# Nanobody substitutions against an Actinomycetota acyl carrier protein

A helix face made largely of small side chains offers a binder little to grip. On this acyl carrier protein from Actinomycetota, the site combined such a surface with exposed leucines, a few charged groups and the C-terminal tail. The problem was to cover the nonpolar parts while leaving the polar ones with partners. All complexes were modeled, so every binding outcome here is a prediction rather than a measurement.

Target sequence: MRKKGELVSDHTYEDRLAIREALQQFGRLNRPVAQLSDDSDLFAVGFTSHATVNVMLAIEDALDIEFPDELLNRSTFASIDSLAGAVQLSRGQL

Starting nanobody: QVQLVESGGGLVQAGGSLRLSCAASGSNFSNYVMGWYRQAPGKQRELVAAISSTDITLYADSVKGRFTLSRDNAKNTVYLQMNSLKPEDTAVYYCNVRADGDYWGQGTQVTVSS

The predicted pose of the binder on its target:
């Protein structure tokens, strides 16, 4: 049951769209983001450590979140799936 | 009705281990964050560990390396393996699901004796 004023927190589609847009704009990948599945290895298609910073900042800005320092590691940026998980954990100050 | 049922709490000596389980029913939570919070007497409830729908985990600094969170989406269940327990881990542990709002279990007592 849902009450007026309670937060509805299913952001699955919104998060993945923002991630794909950030990768398209700042990822400097060697193929279009539209060709990638959510589990594609981003580093295998040209994602560099420099680009990960720019992509992270774009995601944070687009979704008004801040990634916890503990999530700022290579595995977080390995796929759209892992980025989506990090976004989920960053929402709502877990 | 959504229900979260915790189990696995109890009394254990320092250095020991416990495994907490939280089974969710009434809905499928595979797309949501699940986790554990704890509250010791006189303290605020604090995050212990959380796991994303894609199995990315986040741990409180005080439990890193000792606690491991995992989920089994087929059983709608999250598990907290607690190793190398210390007296300061003594608290009521609450299961949490973040979905169309926050859902909480009733809490399970963990008591670690020296």

Both chains are numbered sequentially, without an antibody numbering scheme. Substitutions were always in the nanobody, and each mutant was built on and compared with the template, the best design up to that point.

## Thr54Trp, Leu58Gly and Gly101Asp

Combining Thr54Trp, Leu58Gly and Gly101Asp gave a mutant that ranked far lower, with no reliable binding pose. In CDR2, Thr54 had rested on target Asp81 and hydrogen-bonded to its backbone, while Leu58 had covered target Pro68 and Glu70. Gly101 in CDR3 had no steady contact. Crowding by tryptophan and lost packing at glycine were both plausible causes, but could not be separated.

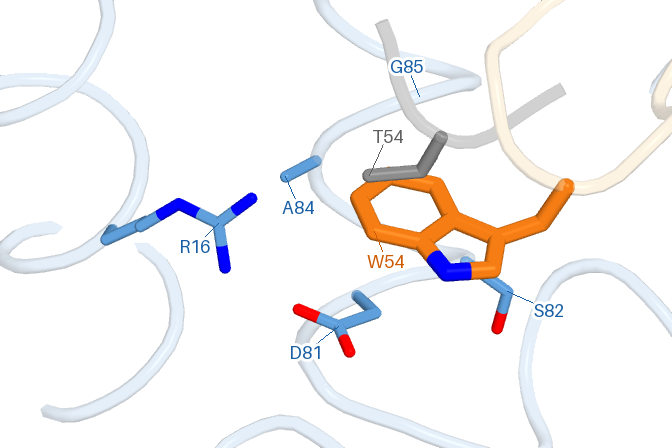
Thr54Trp near target Asp81, Ser82 and Gly85, with the old side chain gray, the new one orange and target residues blue. Here and below, any dashes link polar atoms that lie close in one sampled model; the text counts only contacts that most of the models share.

## Asn31Ser, Ile56Leu and Arg98Tyr

The mutant carrying Asn31Ser, Ile56Leu and Arg98Tyr ranked far lower and could not be placed with confidence. Asn31 in CDR1 had made a backbone hydrogen bond to target Gln88, Ile56 in CDR2 had lain against target Ser82, Gly85 and Leu89, and Arg98 in CDR3 had bonded to the backbone of target Arg91. With all three loops altered, no one substitution could be blamed.

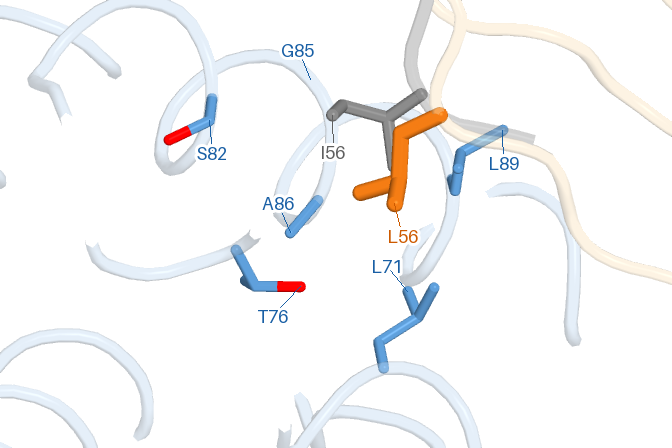
Ile56Leu among target Leu71, Ser82, Gly85 and Leu89.

## Ile56Phe

Ile56Phe alone ranked far lower, and its modeled position was uncertain. Isoleucine had sat close to the target helix at Ser82, Gly85 and Leu89, where a rigid aromatic ring probably had too little room.

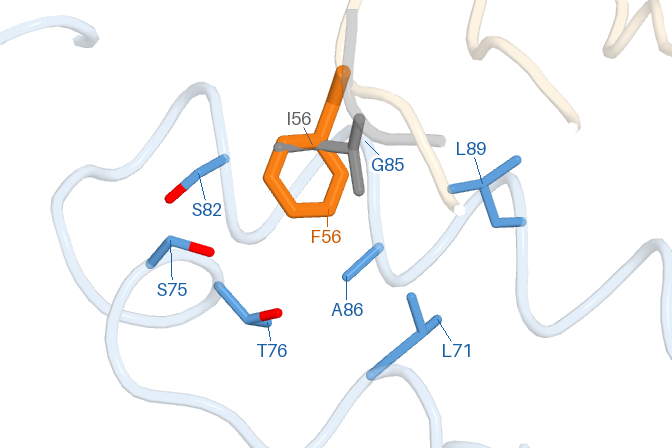
Ile56Phe beside target Ser82, Gly85, Ala86 and Leu89.

## Thr54Val, Ile56Val and Gly101Leu

Together, Thr54Val, Ile56Val and Gly101Leu ranked lower, without a dependable pose. The valines removed the hydroxyl beside target Asp81 and trimmed the side chain against target Leu89, while leucine may have restricted CDR3. Their individual effects remained unknown.

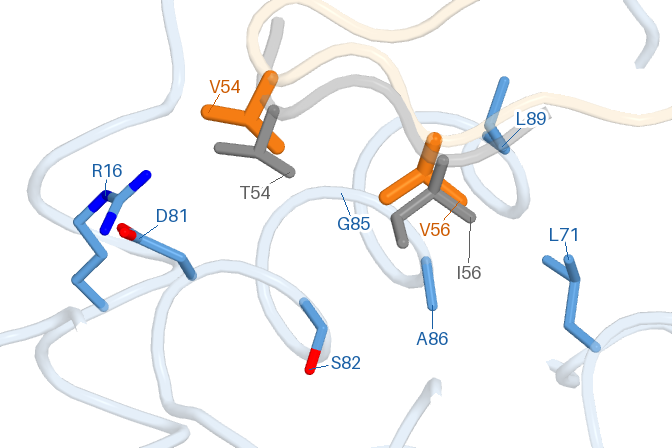
Ile56Val and Thr54Val near target Asp81, Ser82, Gly85 and Leu89.

## Ser52Leu

With Ser52Leu, the design ranked far lower and no convincing complex emerged. Ser52 in CDR2 had touched target Gly85 and Leu89. Glycine lets a partner approach a helix very closely, and leucine likely held the two surfaces apart.

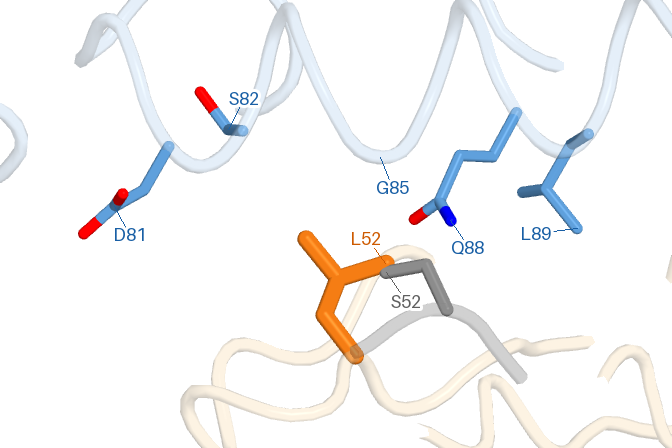
Ser52Leu facing target Gly85, Gln88 and Leu89.

## Asp100Glu

Asp100Glu ranked lower, leaving the binding mode unresolved. Asp100 in CDR3 had only grazed target Arg2, Leu7, Val8 and Ser9. The substitution kept the charge and added one methylene, and these faint contacts did not explain the drop.

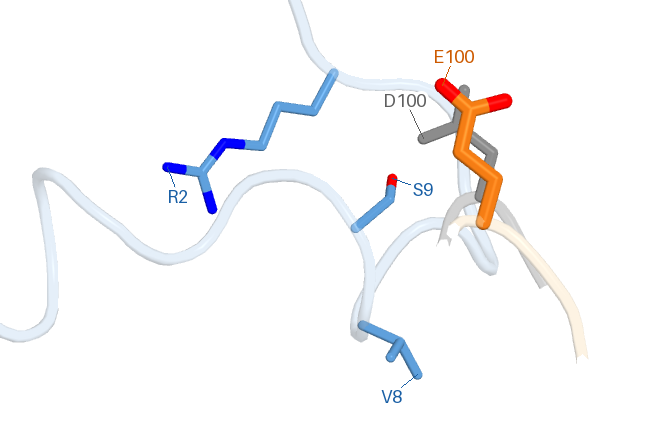
Asp100Glu near target Arg2, Val8 and Ser9.

## Thr54Pro

Thr54Pro ranked about level with the template and was not kept. Proline still leaned on target Asp81 but lost the hydrogen bond to its backbone, and nanobody Ser53 lost one of its bonds to target Gln88. Meanwhile, nanobody Ser52 gained a bond to the backbone of target Gly85 and contact with Gln88, which may have offset the losses.

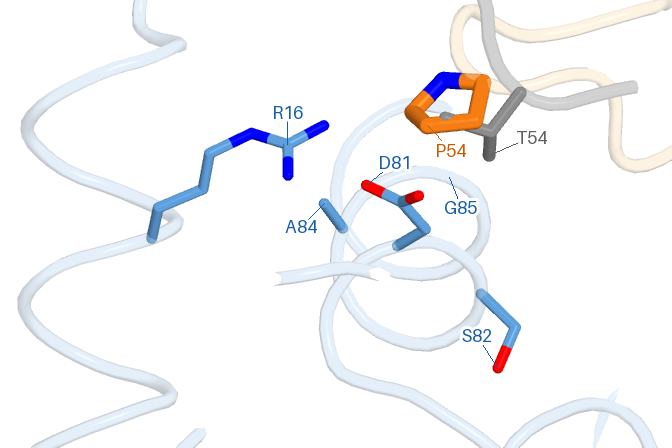
Thr54Pro beside target Asp81, Ser82 and Gly85.

## Tyr32Phe, Ser52Tyr and Asp100Thr

A mutant with Tyr32Phe, Ser52Tyr and Asp100Thr ranked far lower and lacked a trustworthy pose. Tyr32 in CDR1 had merely brushed target Gln88, and Asp100 was similarly peripheral. Tyrosine at 52, opposite target Gly85 and Leu89, was the likeliest cause given the leucine result, though it was not tested alone.

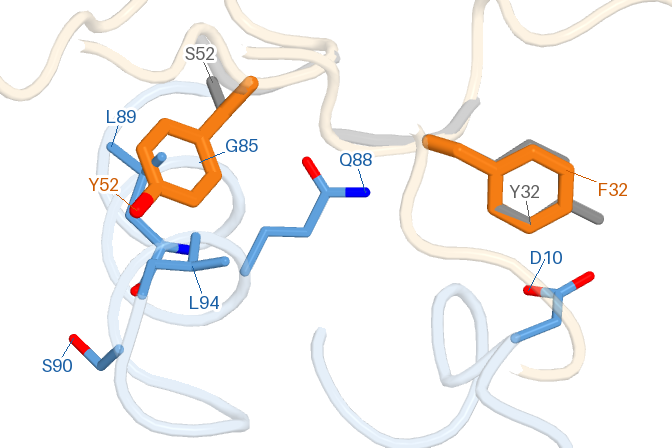
Ser52Tyr and Tyr32Phe, laid onto the template's pose, near target Gly85, Gln88 and Leu89.

## Asn31Asp, Val33Ala and Thr54Val

Asn31Asp, Val33Ala and Thr54Val ranked far lower as a group, with no well-defined docking. They added a negative charge to CDR1, shortened a side chain that had covered target Gln88 and Leu89, and removed the hydroxyl near target Asp81. Any of these could have contributed.

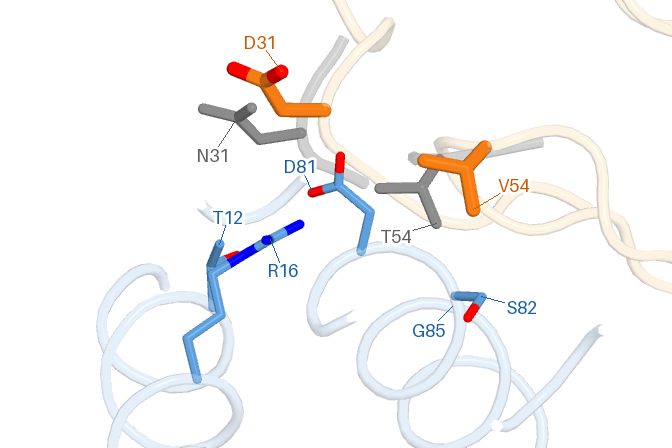
Thr54Val and Asn31Asp with target Thr12, Arg16, Asp81 and Gly85.

## Asn31Ser

On its own, Asn31Ser ranked far lower, and the model could not settle on an arrangement. Asn31 had bonded to target Gln88 through its backbone, which serine shares, so that contact did not account for the result. The substitution might have been enough to explain the drop in the earlier mutant that contained it.

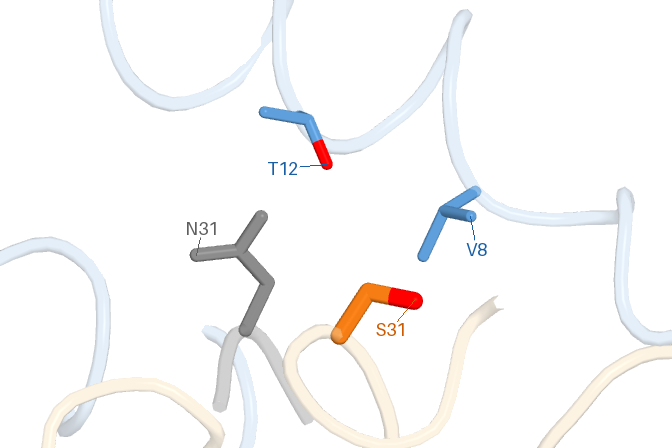
Asn31Ser near target Val8 and Thr12.

## Asn31Arg, Ser52Ala and Arg98Lys

The combination of Asn31Arg, Ser52Ala and Arg98Lys ranked higher and became the template. Arg31 kept the backbone bond to target Gln88, and Ala52 kept the contact with target Gly85 and Leu89. Lys98 lay against target Gly92, whereas arginine had bonded to the backbone of target Arg91. A methyl group plausibly suited the tight, nonpolar spot at 52, but the gain could be credited only to the three together.

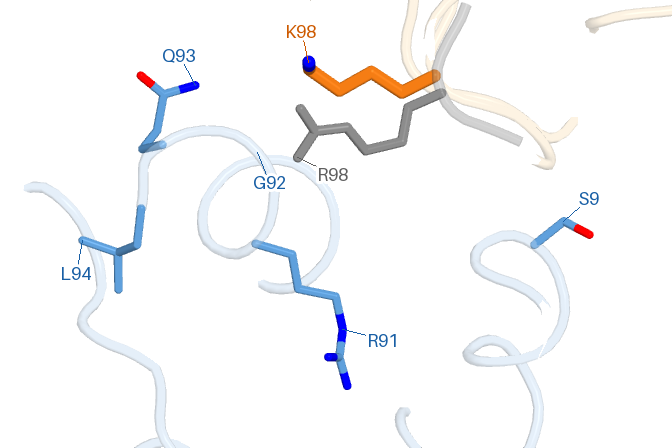
Arg98Lys alongside target Arg91, Gly92, Gln93 and Leu94.

## Leu58Arg

Leu58Arg ranked lower and was dropped. In this template, Leu58 had touched target Glu70, Leu71 and Gln93. Arginine met target Pro68, Glu70 and Leu94 and hydrogen-bonded to the backbone of target Leu89, but formed no salt bridge with Glu70. Nanobody Lys98 also lost its contact with target Gly92. The new bond apparently did not repay the lost packing and the cost of partly burying a charge.

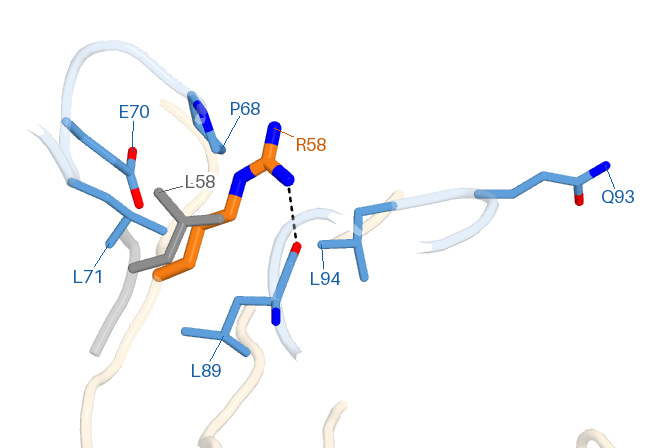
Leu58Arg among target Pro68, Glu70, Leu71, Leu89 and Leu94.

## Tyr32Glu

Tyr32Glu left the ranking essentially unchanged and was not adopted. Tyrosine had rested on target Ser9, whereas glutamate only skimmed target Gln88, suggesting that the ring's contact was dispensable.

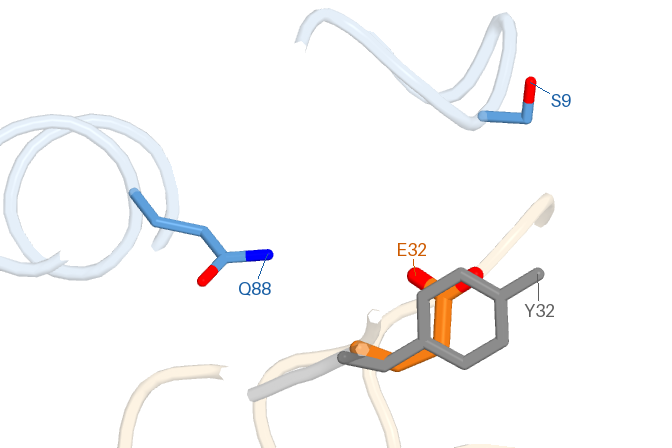
Tyr32Glu near target Ser9 and Gln88.

## Tyr32Ile

Tyr32Ile ranked far lower, with no credible pose. Losing the contact with target Ser9 was an unlikely explanation, since glutamate had lost it too. Isoleucine branches next to the backbone and may have disturbed the shape of CDR1.

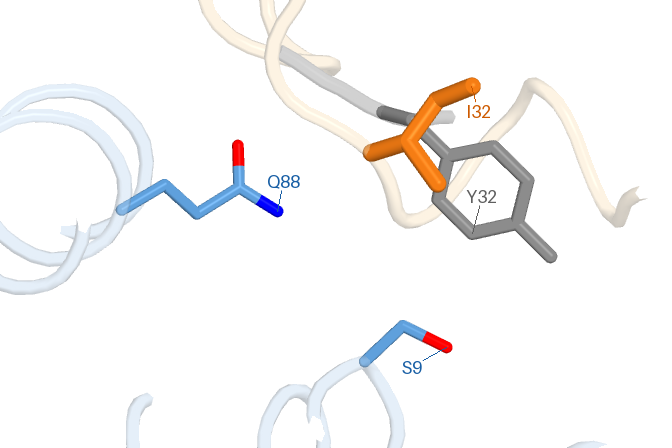
Tyr32Ile with target Ser9 and Gln88.

## Ile56Thr

Ile56Thr ranked higher and was carried forward. Isoleucine had pressed against target Ser82 and Leu89, while threonine hydrogen-bonded to the Ser82 backbone and touched both Gly85 and Leu89. Nanobody Thr54 gained a bond to the backbone of target Gly85, and nanobody Leu47 and Lys98 came into contact with target Leu94. A short side chain bearing both a hydroxyl and a methyl seemed to match this partly polar surface and let the loop seat more closely.

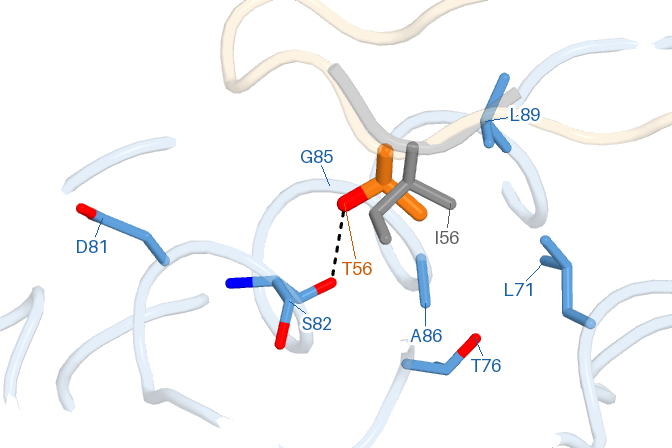
Ile56Thr against target Ser82, Gly85 and Leu89.

## Ser53Tyr

Adding Ser53Tyr gave a mutant that ranked higher and replaced the template. Ser53 in CDR2 had bonded to target Gln88 through both backbone and side chain. Tyrosine kept the backbone bond, spread across target Thr12, Arg16, Ala84 and Gln88, and hydrogen-bonded to Arg16. Reaching a second target helix probably outweighed the lost serine bond.

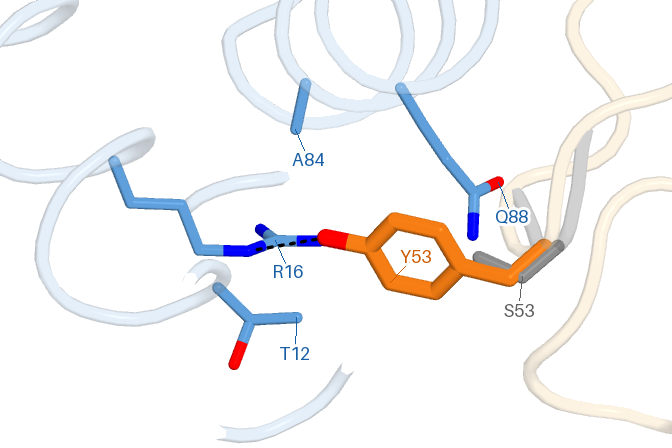
Ser53Tyr among target Thr12, Arg16, Ala84 and Gln88.

## The resulting design

The best design carried Asn31Arg, Ser52Ala, Ser53Tyr, Ile56Thr and Arg98Lys. It ranked far higher than the starting nanobody, and its interface was predicted with confidence.

Final nanobody: QVQLVESGGGLVQAGGSLRLSCAASGSNFSRYVMGWYRQAPGKQRELVAAIAYTDTTLYADSVKGRFTLSRDNAKNTVYLQMNSLKPEDTAVYYCNVKADGDYWGQGTQVTVSS

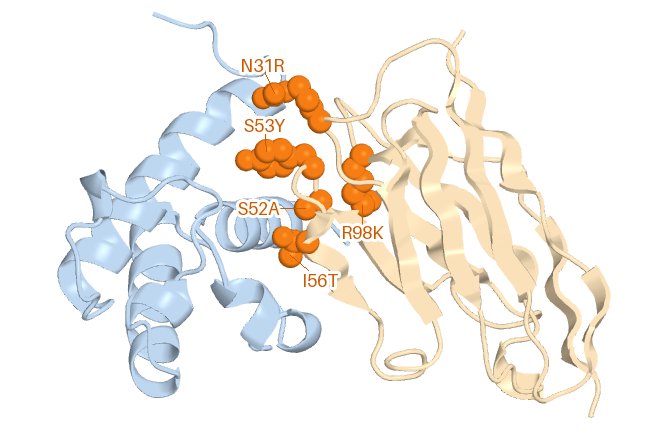
The whole final complex, with the target pale blue, the nanobody pale orange and side chains that differ from the start as orange spheres.

## What the target wants from a binder

The predictions favored a close fit of CDR2 against the target helix from Asp81 to Leu89. That meant a small residue at nanobody position 52 over target Gly85, threonine at 56 for the backbone of target Ser82, and tyrosine at 53 reaching target Thr12 and Arg16. Thr54 supplied further bonds to the helix backbone, although proline had been tolerated there in the starting design.

Around this core, the modeled interface used nonpolar Val33 against target Gln88 and Leu89, and Leu58 against target Pro68, Glu70 and Leu71. Nanobody Arg31 held target Gln88 through its backbone. Framework Tyr37 and Leu47 joined Lys98 around target Leu94, and Lys98 also bonded to the backbone of target Gln93. Framework Asp61 remained near the like charge of target Glu70, a possible repulsion that went untested.

The predictions argued against bulk at 52, an aromatic ring at 56 and arginine at 58. They also disfavored serine at 31, isoleucine at 32 and glutamate at 100, so even side chains with little target contact could not be exchanged freely.